Student: The target is a GIY-YIG domain-containing protein from Gammaproteobacteria.

Target sequence: MFEIAILEEEAHLSTLVNTVLYTLRKSIKEIEYPHDLRKKSNMVAWEQYYKEIDALNEDIFSALNGRAGVYAILTARPTKEWHLRYIGQTDVRGSKQRIRSHIVWRNKSTKSGKFTGSKFDEVQHAVVCGADIAISFVEIAPASLRHYVEEILIKTKQPEWNLKGTTLQGQSQSARSCVL

Starting minibinder: MKLPKSEAEYFERKKKDLEEEYKENTELFKELKKKKKKSGGSSDILEYQIEWLEEDLEDISYRMETLDRDFVESLKELEKIMKKSKKKKKKKKS

Folding the sequences together gives this model.
Amino acid sequence: MFEIAILEEEAHLSTLVNTVLYTLRKSIKEIEYPHDLRKKSNMVAWEQYYKEIDALNEDIFSALNGRAGVYAILTARPTKEWHLRYIGQTDVRGSKQRIRSHIVWRNKSTKSGKFTGSKFDEVQHAVVCGADIAISFVEIAPASLRHYVEEILIKTKQPEWNLKGTTLQGQSQSARSCVL
Amino acid sequence: MKLPKSEAEYFERKKKDLEEEYKENTELFKELKKKKKKSGGSSDILEYQIEWLEEDLEDISYRMETLDRDFVESLKELEKIMKKSKKKKKKKKS
Repeated sequence: MFEIAILEEEAHLSTLVNTVLYTLRKSIKEIEYPHDLRKKSNMVAWEQYYKEIDALNEDIFSALNGRAGVYAILTARPTKEWHLRYIGQTDVRGSKQRIRSHIVWRNKSTKSGKFTGSKFDEVQHAVVCGADIAISFVEIAPASLRHYVEEILIKTKQPEWNLKGTTLQGQSQSARSCVL
Repeated sequence: MKLPKSEAEYFERKKKDLEEEYKENTELFKELKKKKKKSGGSSDILEYQIEWLEEDLEDISYRMETLDRDFVESLKELEKIMKKSKKKKKKKKS
């Protein structure tokens, strides 16, 4: 884990992270889901909608191709206030697929609940419970700094869905109303 | 300037996570391929999932191949940024 103390002493690093936060806030794009998926009784039928979810959001997914950076997953309820749930990073290859793994479908681990990667279960649950989903993406140059930015944002914002698999001390700091 | 040990731990953790993800996706890919062979290849959902996992495995492989380079490059960029910041602090101090 990168040390946050470096951020406090290095004004250029603080500026980088704050610029990324500002841009993430301005780049929020709402994900579209078929209306039928917003009924709890349709959770079993989700796989029948894979292609439709892809098609509805193709413009958003295609815009990610060839870009390395950090992304956010957000949810909103009727108040339309976006709450930050997850921070991730992706390289120039696989950006579209990584985001699709959160939004459309993901491989579910069968080994003792030690799952890493996609937050599809959390997204699916939110959608069927009536929440809206959004993503935001910010390109990071040079691309290698995306790792630093991701870790600092996770540490300072503590998004709820990033805390899975952390220590109990980290999990106790769940961000109930995290915003960008 | 000596770089923090925590950066090396970050990339080692990421490498472990990628290896686990690759193993899990490979196991499912093989399982779905067997299912397709037994069914005669008639399931639209199954074909979608197989194509999906092919993309996932390619992406994970790329990430595993580039992770060490990312580590080295991120350390170099952080060193550049920290050198600029120290230089600016000395100029600001009067």

Tutor: Every structure and binding effect here comes from computational prediction rather than laboratory measurement.

Student: Does binding get better or worse with phenylalanine 11 to tyrosine, in the binder's first helix?

Tutor: Worse, the prediction says. Phe11 packs against target Phe2 and His147, while tyrosine keeps no stable contact. Neighbouring binder residues also let go of the target's N-terminus. The added hydroxyl may suit this spot poorly.

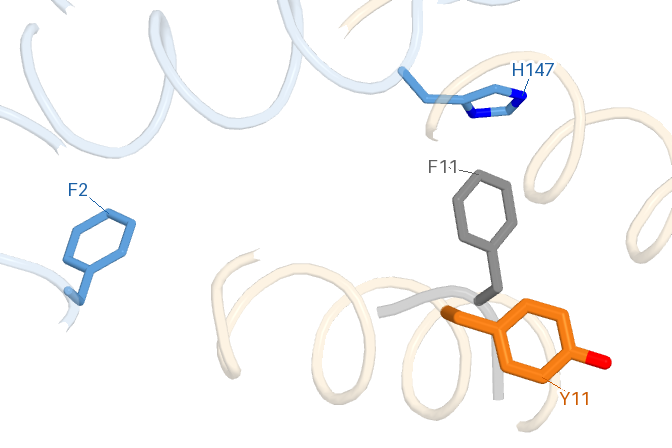
Phenylalanine 11 to tyrosine near target Phe2 and His147, with the old side chain gray, the new orange and target residues blue. Only one of the repeated predictions is pictured each time, with dashes for its possible hydrogen bonds; only those that persist from model to model count as bonds in the text.

Student: Can aspartate 56 to lysine, in the second helix, out-bind the template, our best design so far?

Tutor: No, it is predicted to fall short. Asp56 hydrogen-bonds to target Gln97, which lysine only grazes. A long, positive side chain probably fits badly among the target's nearby arginines.

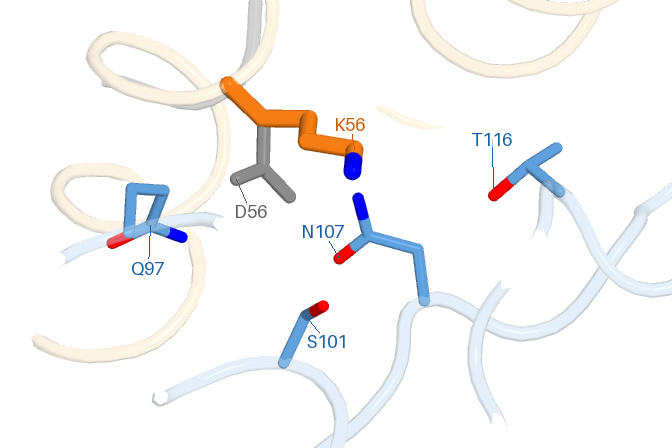
Aspartate 56 to lysine, with target Gln97, Ser101 and Thr116.

Student: What does glutamate 77 to arginine, further along that helix, do to affinity?

Tutor: It lowers predicted affinity. Glu77 rests on target Pro142 and Leu145. Arginine keeps Leu145 and hydrogen-bonds to target Ser144, but leaves Pro142, and the binder shifts. The new bond apparently cannot offset that rearrangement.

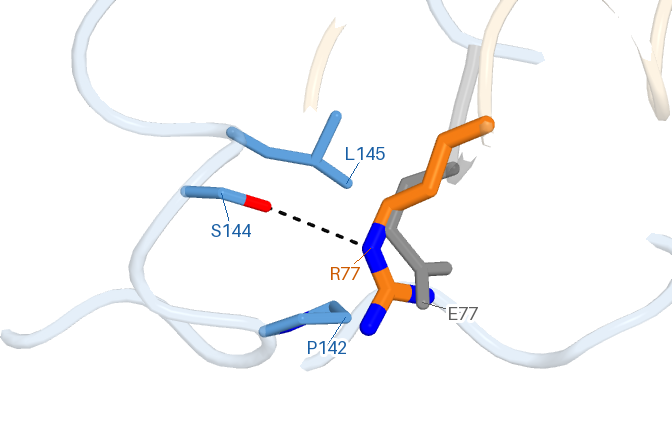
Glutamate 77 to arginine, with target Pro142, Ser144 and Leu145.

Student: How would you rate phenylalanine 11 to tryptophan, lysine 23 to serine and serine 85 to valine together?

Tutor: Neutral, as modelled. Trp11 keeps target His147 but loses Phe2, and position 23 has no lasting contact either way. Val85 packs on target Glu9 and His12, where serine only brushed His12. Gains and losses may cancel.

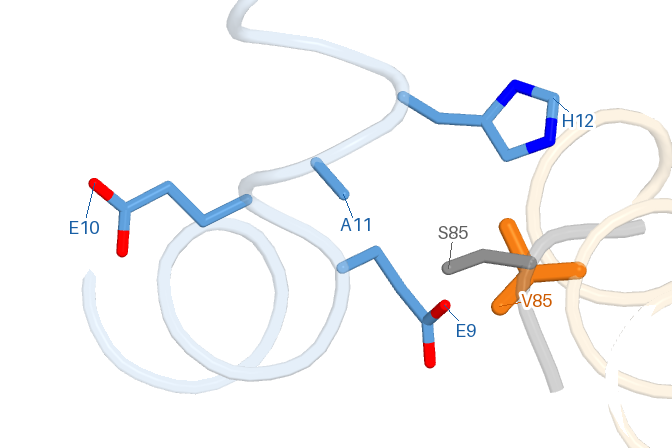
Serine 85 to valine, with target Glu9 and His12.

Student: What happens to affinity with lysine 23 to arginine?

Tutor: Predicted affinity holds steady. Both are positive, and neither engages the target consistently. Binder contacts with target Met1 and Phe2 vanish here too, so they seem dispensable.

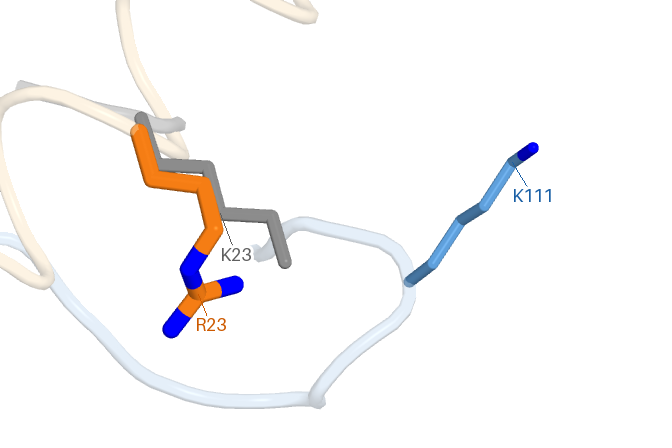
Lysine 23 to arginine, with target Lys111.

Student: Does phenylalanine 11 to methionine strengthen binding?

Tutor: No, predicted binding stays about the same. Methionine gives up the packing on target Phe2 and His147, and binder Tyr10 loses its hydrogen bond to target Glu150. Since this is tolerated, lost packing alone cannot explain the tyrosine result.

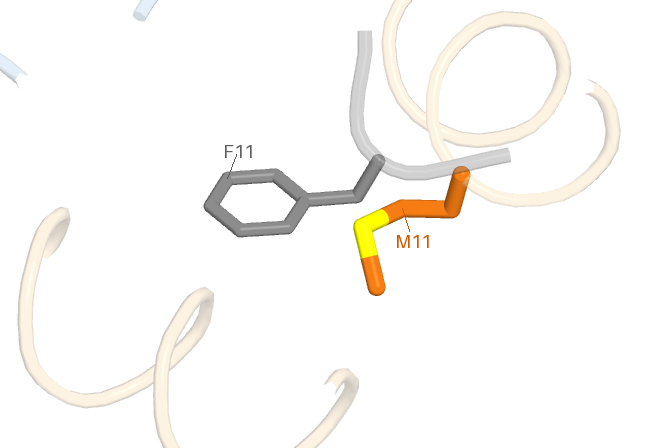
Phenylalanine 11 to methionine, with the old binder overlaid on the new pose.

Student: Is binding better or worse with aspartate 70 to histidine, in the second helix?

Tutor: Much worse, by prediction. Asp70 forms a salt bridge with target Arg146 and a hydrogen bond with His147. Histidine, largely uncharged, makes neither. The carboxylate appears valuable despite sitting near the target's negative Asp91.

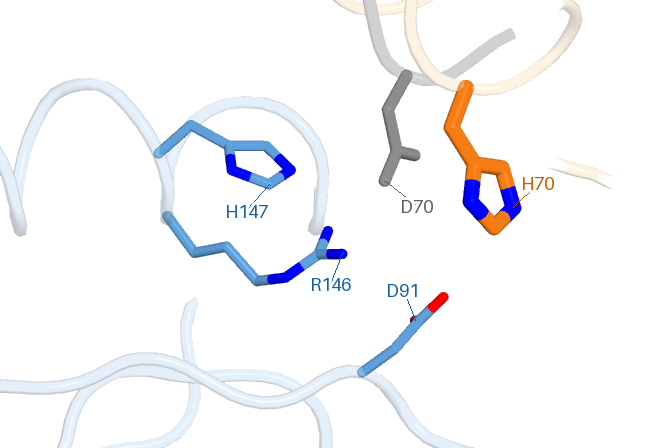
Aspartate 70 to histidine, with target Asp91, Arg146 and His147.

Student: Can aspartate 59 to isoleucine out-bind the template?

Tutor: Yes, it is predicted to. In the second helix, Asp59 lies against target Gly94. Isoleucine extends that packing to Arg93 and Gln97, and binder Glu55 gains a salt bridge to target Arg93. Glycine's lack of a side chain plausibly leaves room for a compact hydrophobic group. This candidate becomes the template.

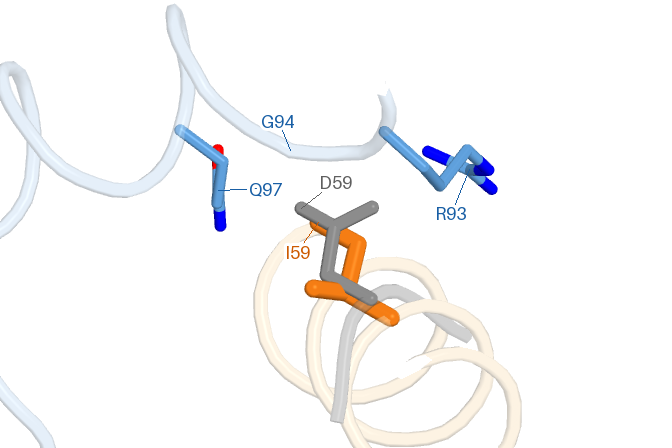
Aspartate 59 to isoleucine, with target Arg93, Gly94 and Gln97.

Student: What does serine 6 to aspartate do to affinity?

Tutor: Nothing meaningful in the prediction. Ser6, early in the first helix, hydrogen-bonds to the backbone of target Met1, while aspartate has no lasting partner. Again, the target's N-terminus seems to matter little.

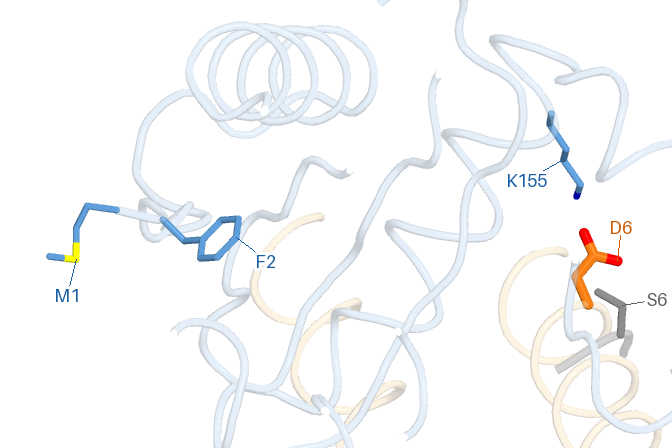
Serine 6 to aspartate, with target Met1 and Phe2.

Student: Does isoleucine 59 to tyrosine help, hurt or leave things level?

Tutor: It hurts predicted binding badly. Tyrosine still meets target Arg93 and Gly94 but loses Gln97. The binder moves, and its Glu55 salt bridge breaks. The ring is probably too bulky for this space, so Ile59 stays.

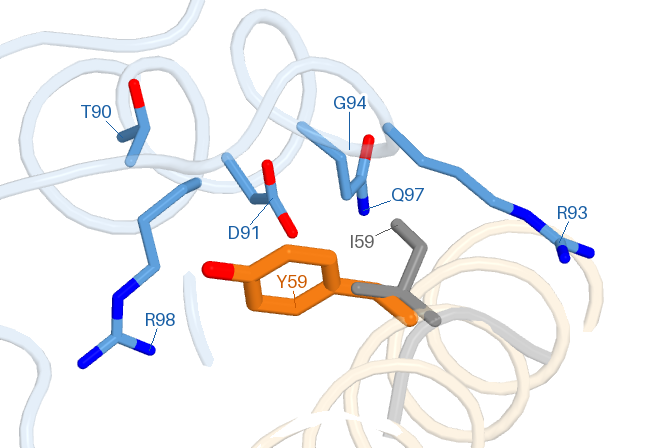
Isoleucine 59 to tyrosine, with target Arg93, Gly94 and Gln97.

Student: What happens with glutamate 24 to tyrosine, glutamate 55 to tyrosine and arginine 63 to glutamine?

Tutor: Computed affinity holds steady. Tyr24 trades a hydrogen bond to target Ser112 for one to the Ser109 backbone and spreads across that loop. Tyr55 keeps target Gln97 but sacrifices the Arg93 salt bridge. Gln63 removes a positive charge beside target Arg98. These effects may balance.

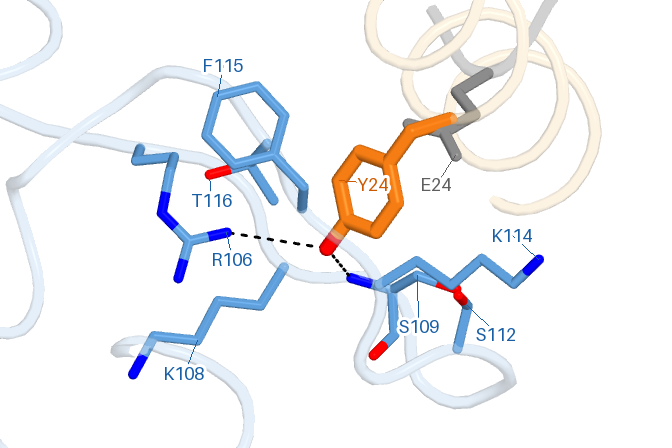
Glutamate 24 to tyrosine, with target Ser109, Ser112, Lys114 and Thr116.

Student: Do glutamate 7 to methionine, glutamate 47 to aspartate and tyrosine 48 to phenylalanine strengthen binding?

Tutor: Yes, they strengthen predicted binding. Position 7 moves from target Phe2 to His147 and Tyr148, rings that suit methionine's nonpolar chain. Without the hydroxyl, Phe48 drops the hydrogen bonds to target Asp54 and Arg100 and packs on Tyr50 and Trp105. Position 47 makes no steady contact before or after.

The binder also shifts, its Arg13 and Lys14 pairing with target Glu151 and Glu150. No single mutation can take the credit, and all three enter the template.

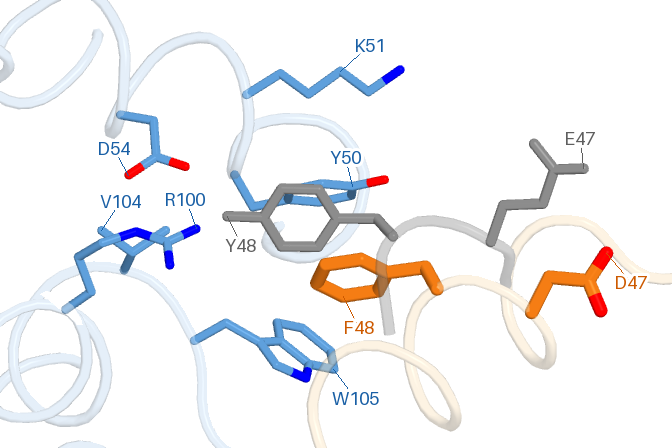
Tyrosine 48 to phenylalanine and glutamate 47 to aspartate, with target Tyr50, Asp54, Arg100 and Trp105.

Student: Is binding better or worse with serine 74 to asparagine?

Tutor: Most likely neither, going by the prediction. Ser74 packs on target Ser144, and asparagine hydrogen-bonds there instead, while binder Leu78 slips off target Leu145. Either small polar residue seems acceptable.

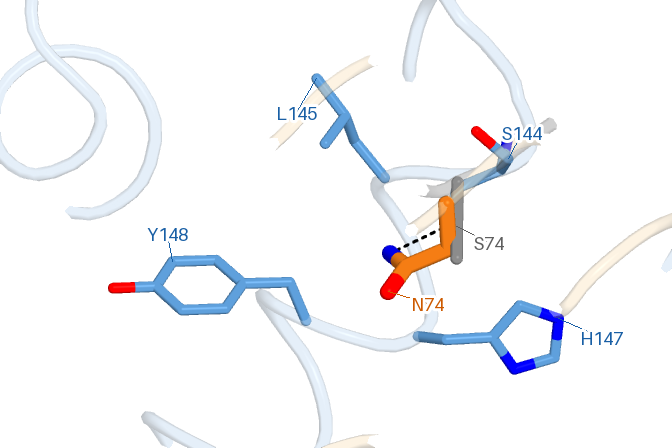
Serine 74 to asparagine, with target Ser144 and Leu145.

Student: Can phenylalanine 48 to leucine, arginine 63 to glutamine and glutamate 73 to tryptophan out-bind the template?

Tutor: No, the prediction is a tie. Leu48 keeps target Tyr50 but exchanges Trp105 for Lys51. Gln63 loses both a salt bridge to target Asp91 and a likely repulsion from Arg146. Position 73 loses its backbone hydrogen bond to target Ser144. New contacts from binder Glu21, Glu24 and Trp52 may compensate.

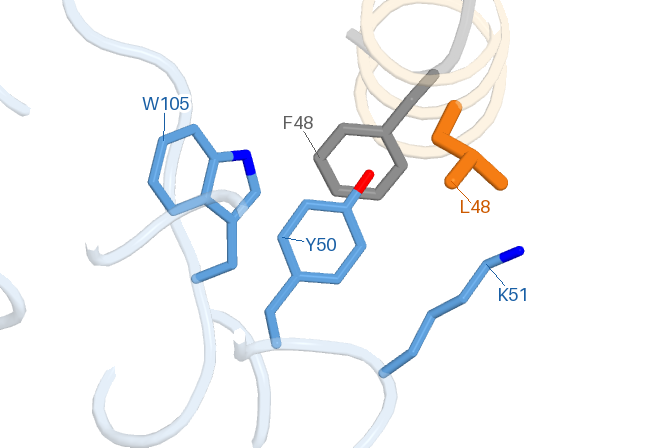
Phenylalanine 48 to leucine, with target Tyr50, Lys51 and Trp105.

Student: What does glutamate 58 to glutamine do to affinity?

Tutor: Nothing meaningful is predicted. Both side chains only skim target Arg93, so the charge probably contributes little in this template.

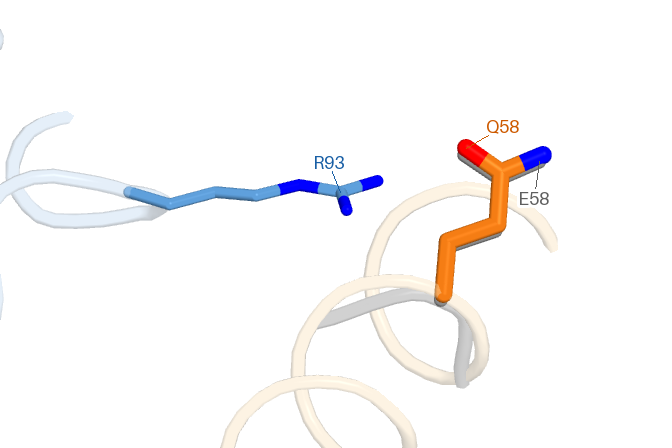
Glutamate 58 to glutamine, with target Arg93.

Student: How would you rate lysine 14 to tyrosine, in the first helix?

Tutor: It helps predicted binding and is kept. The salt bridge to target Glu150 goes, but tyrosine packs on target His147 and hydrogen-bonds to Gln89. Binder Glu21 and Glu24 also settle against target Gly117 and Thr116. A ring with a polar tip may offer more here than a flexible charge.

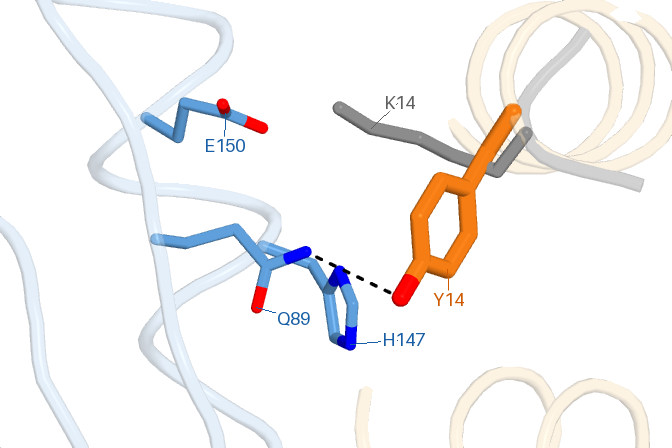
Lysine 14 to tyrosine, with target Gln89, His147 and Glu150.

Student: Which design is best overall?

Tutor: That last candidate, carrying Met7, Tyr14, Asp47, Phe48 and Ile59. It is predicted to bind far better than the start, with a confidently modelled interface.

Final sequence: MKLPKSMAEYFERYKKDLEEEYKENTELFKELKKKKKKSGGSSDILDFQIEWLEEDLEIISYRMETLDRDFVESLKELEKIMKKSKKKKKKKKS

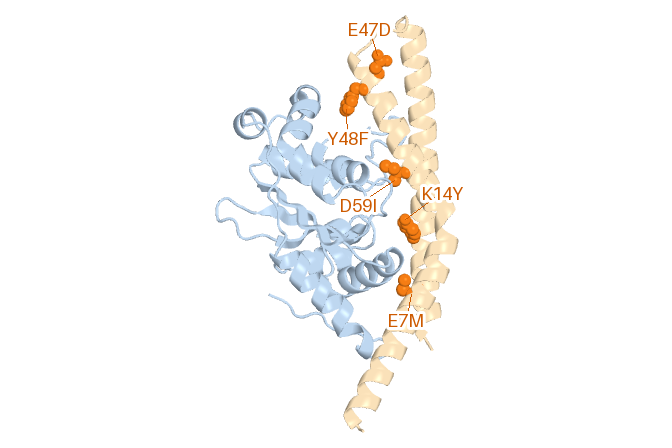
The final complex, target pale blue and binder pale orange, with side chains that differ from the start as orange spheres.

Student: What does this target want from a binder?

Tutor: The predictions favor surrounding target His147 with binder Met7, Tyr10 and Tyr14, plus an aspartate at 70 that also pairs with target Arg146. They favor a compact hydrophobic residue at 59 over target Gly94, aspartate at 56 by target Gln97 and Arg106, and glutamate at 77 against target Pro142.

Binder Phe48 and Trp52 supply aromatic packing around target Trp105, while Leu78 and Ile81 cover target Leu13 and Leu145, though none of these four is varied alone.

The predictions argue against histidine at 70 and tyrosine at 59 most strongly, and also against positive replacements at 56 or 77 and tyrosine at 11. Extra hydrogen bonds alone promise little, as does gripping the target's N-terminus.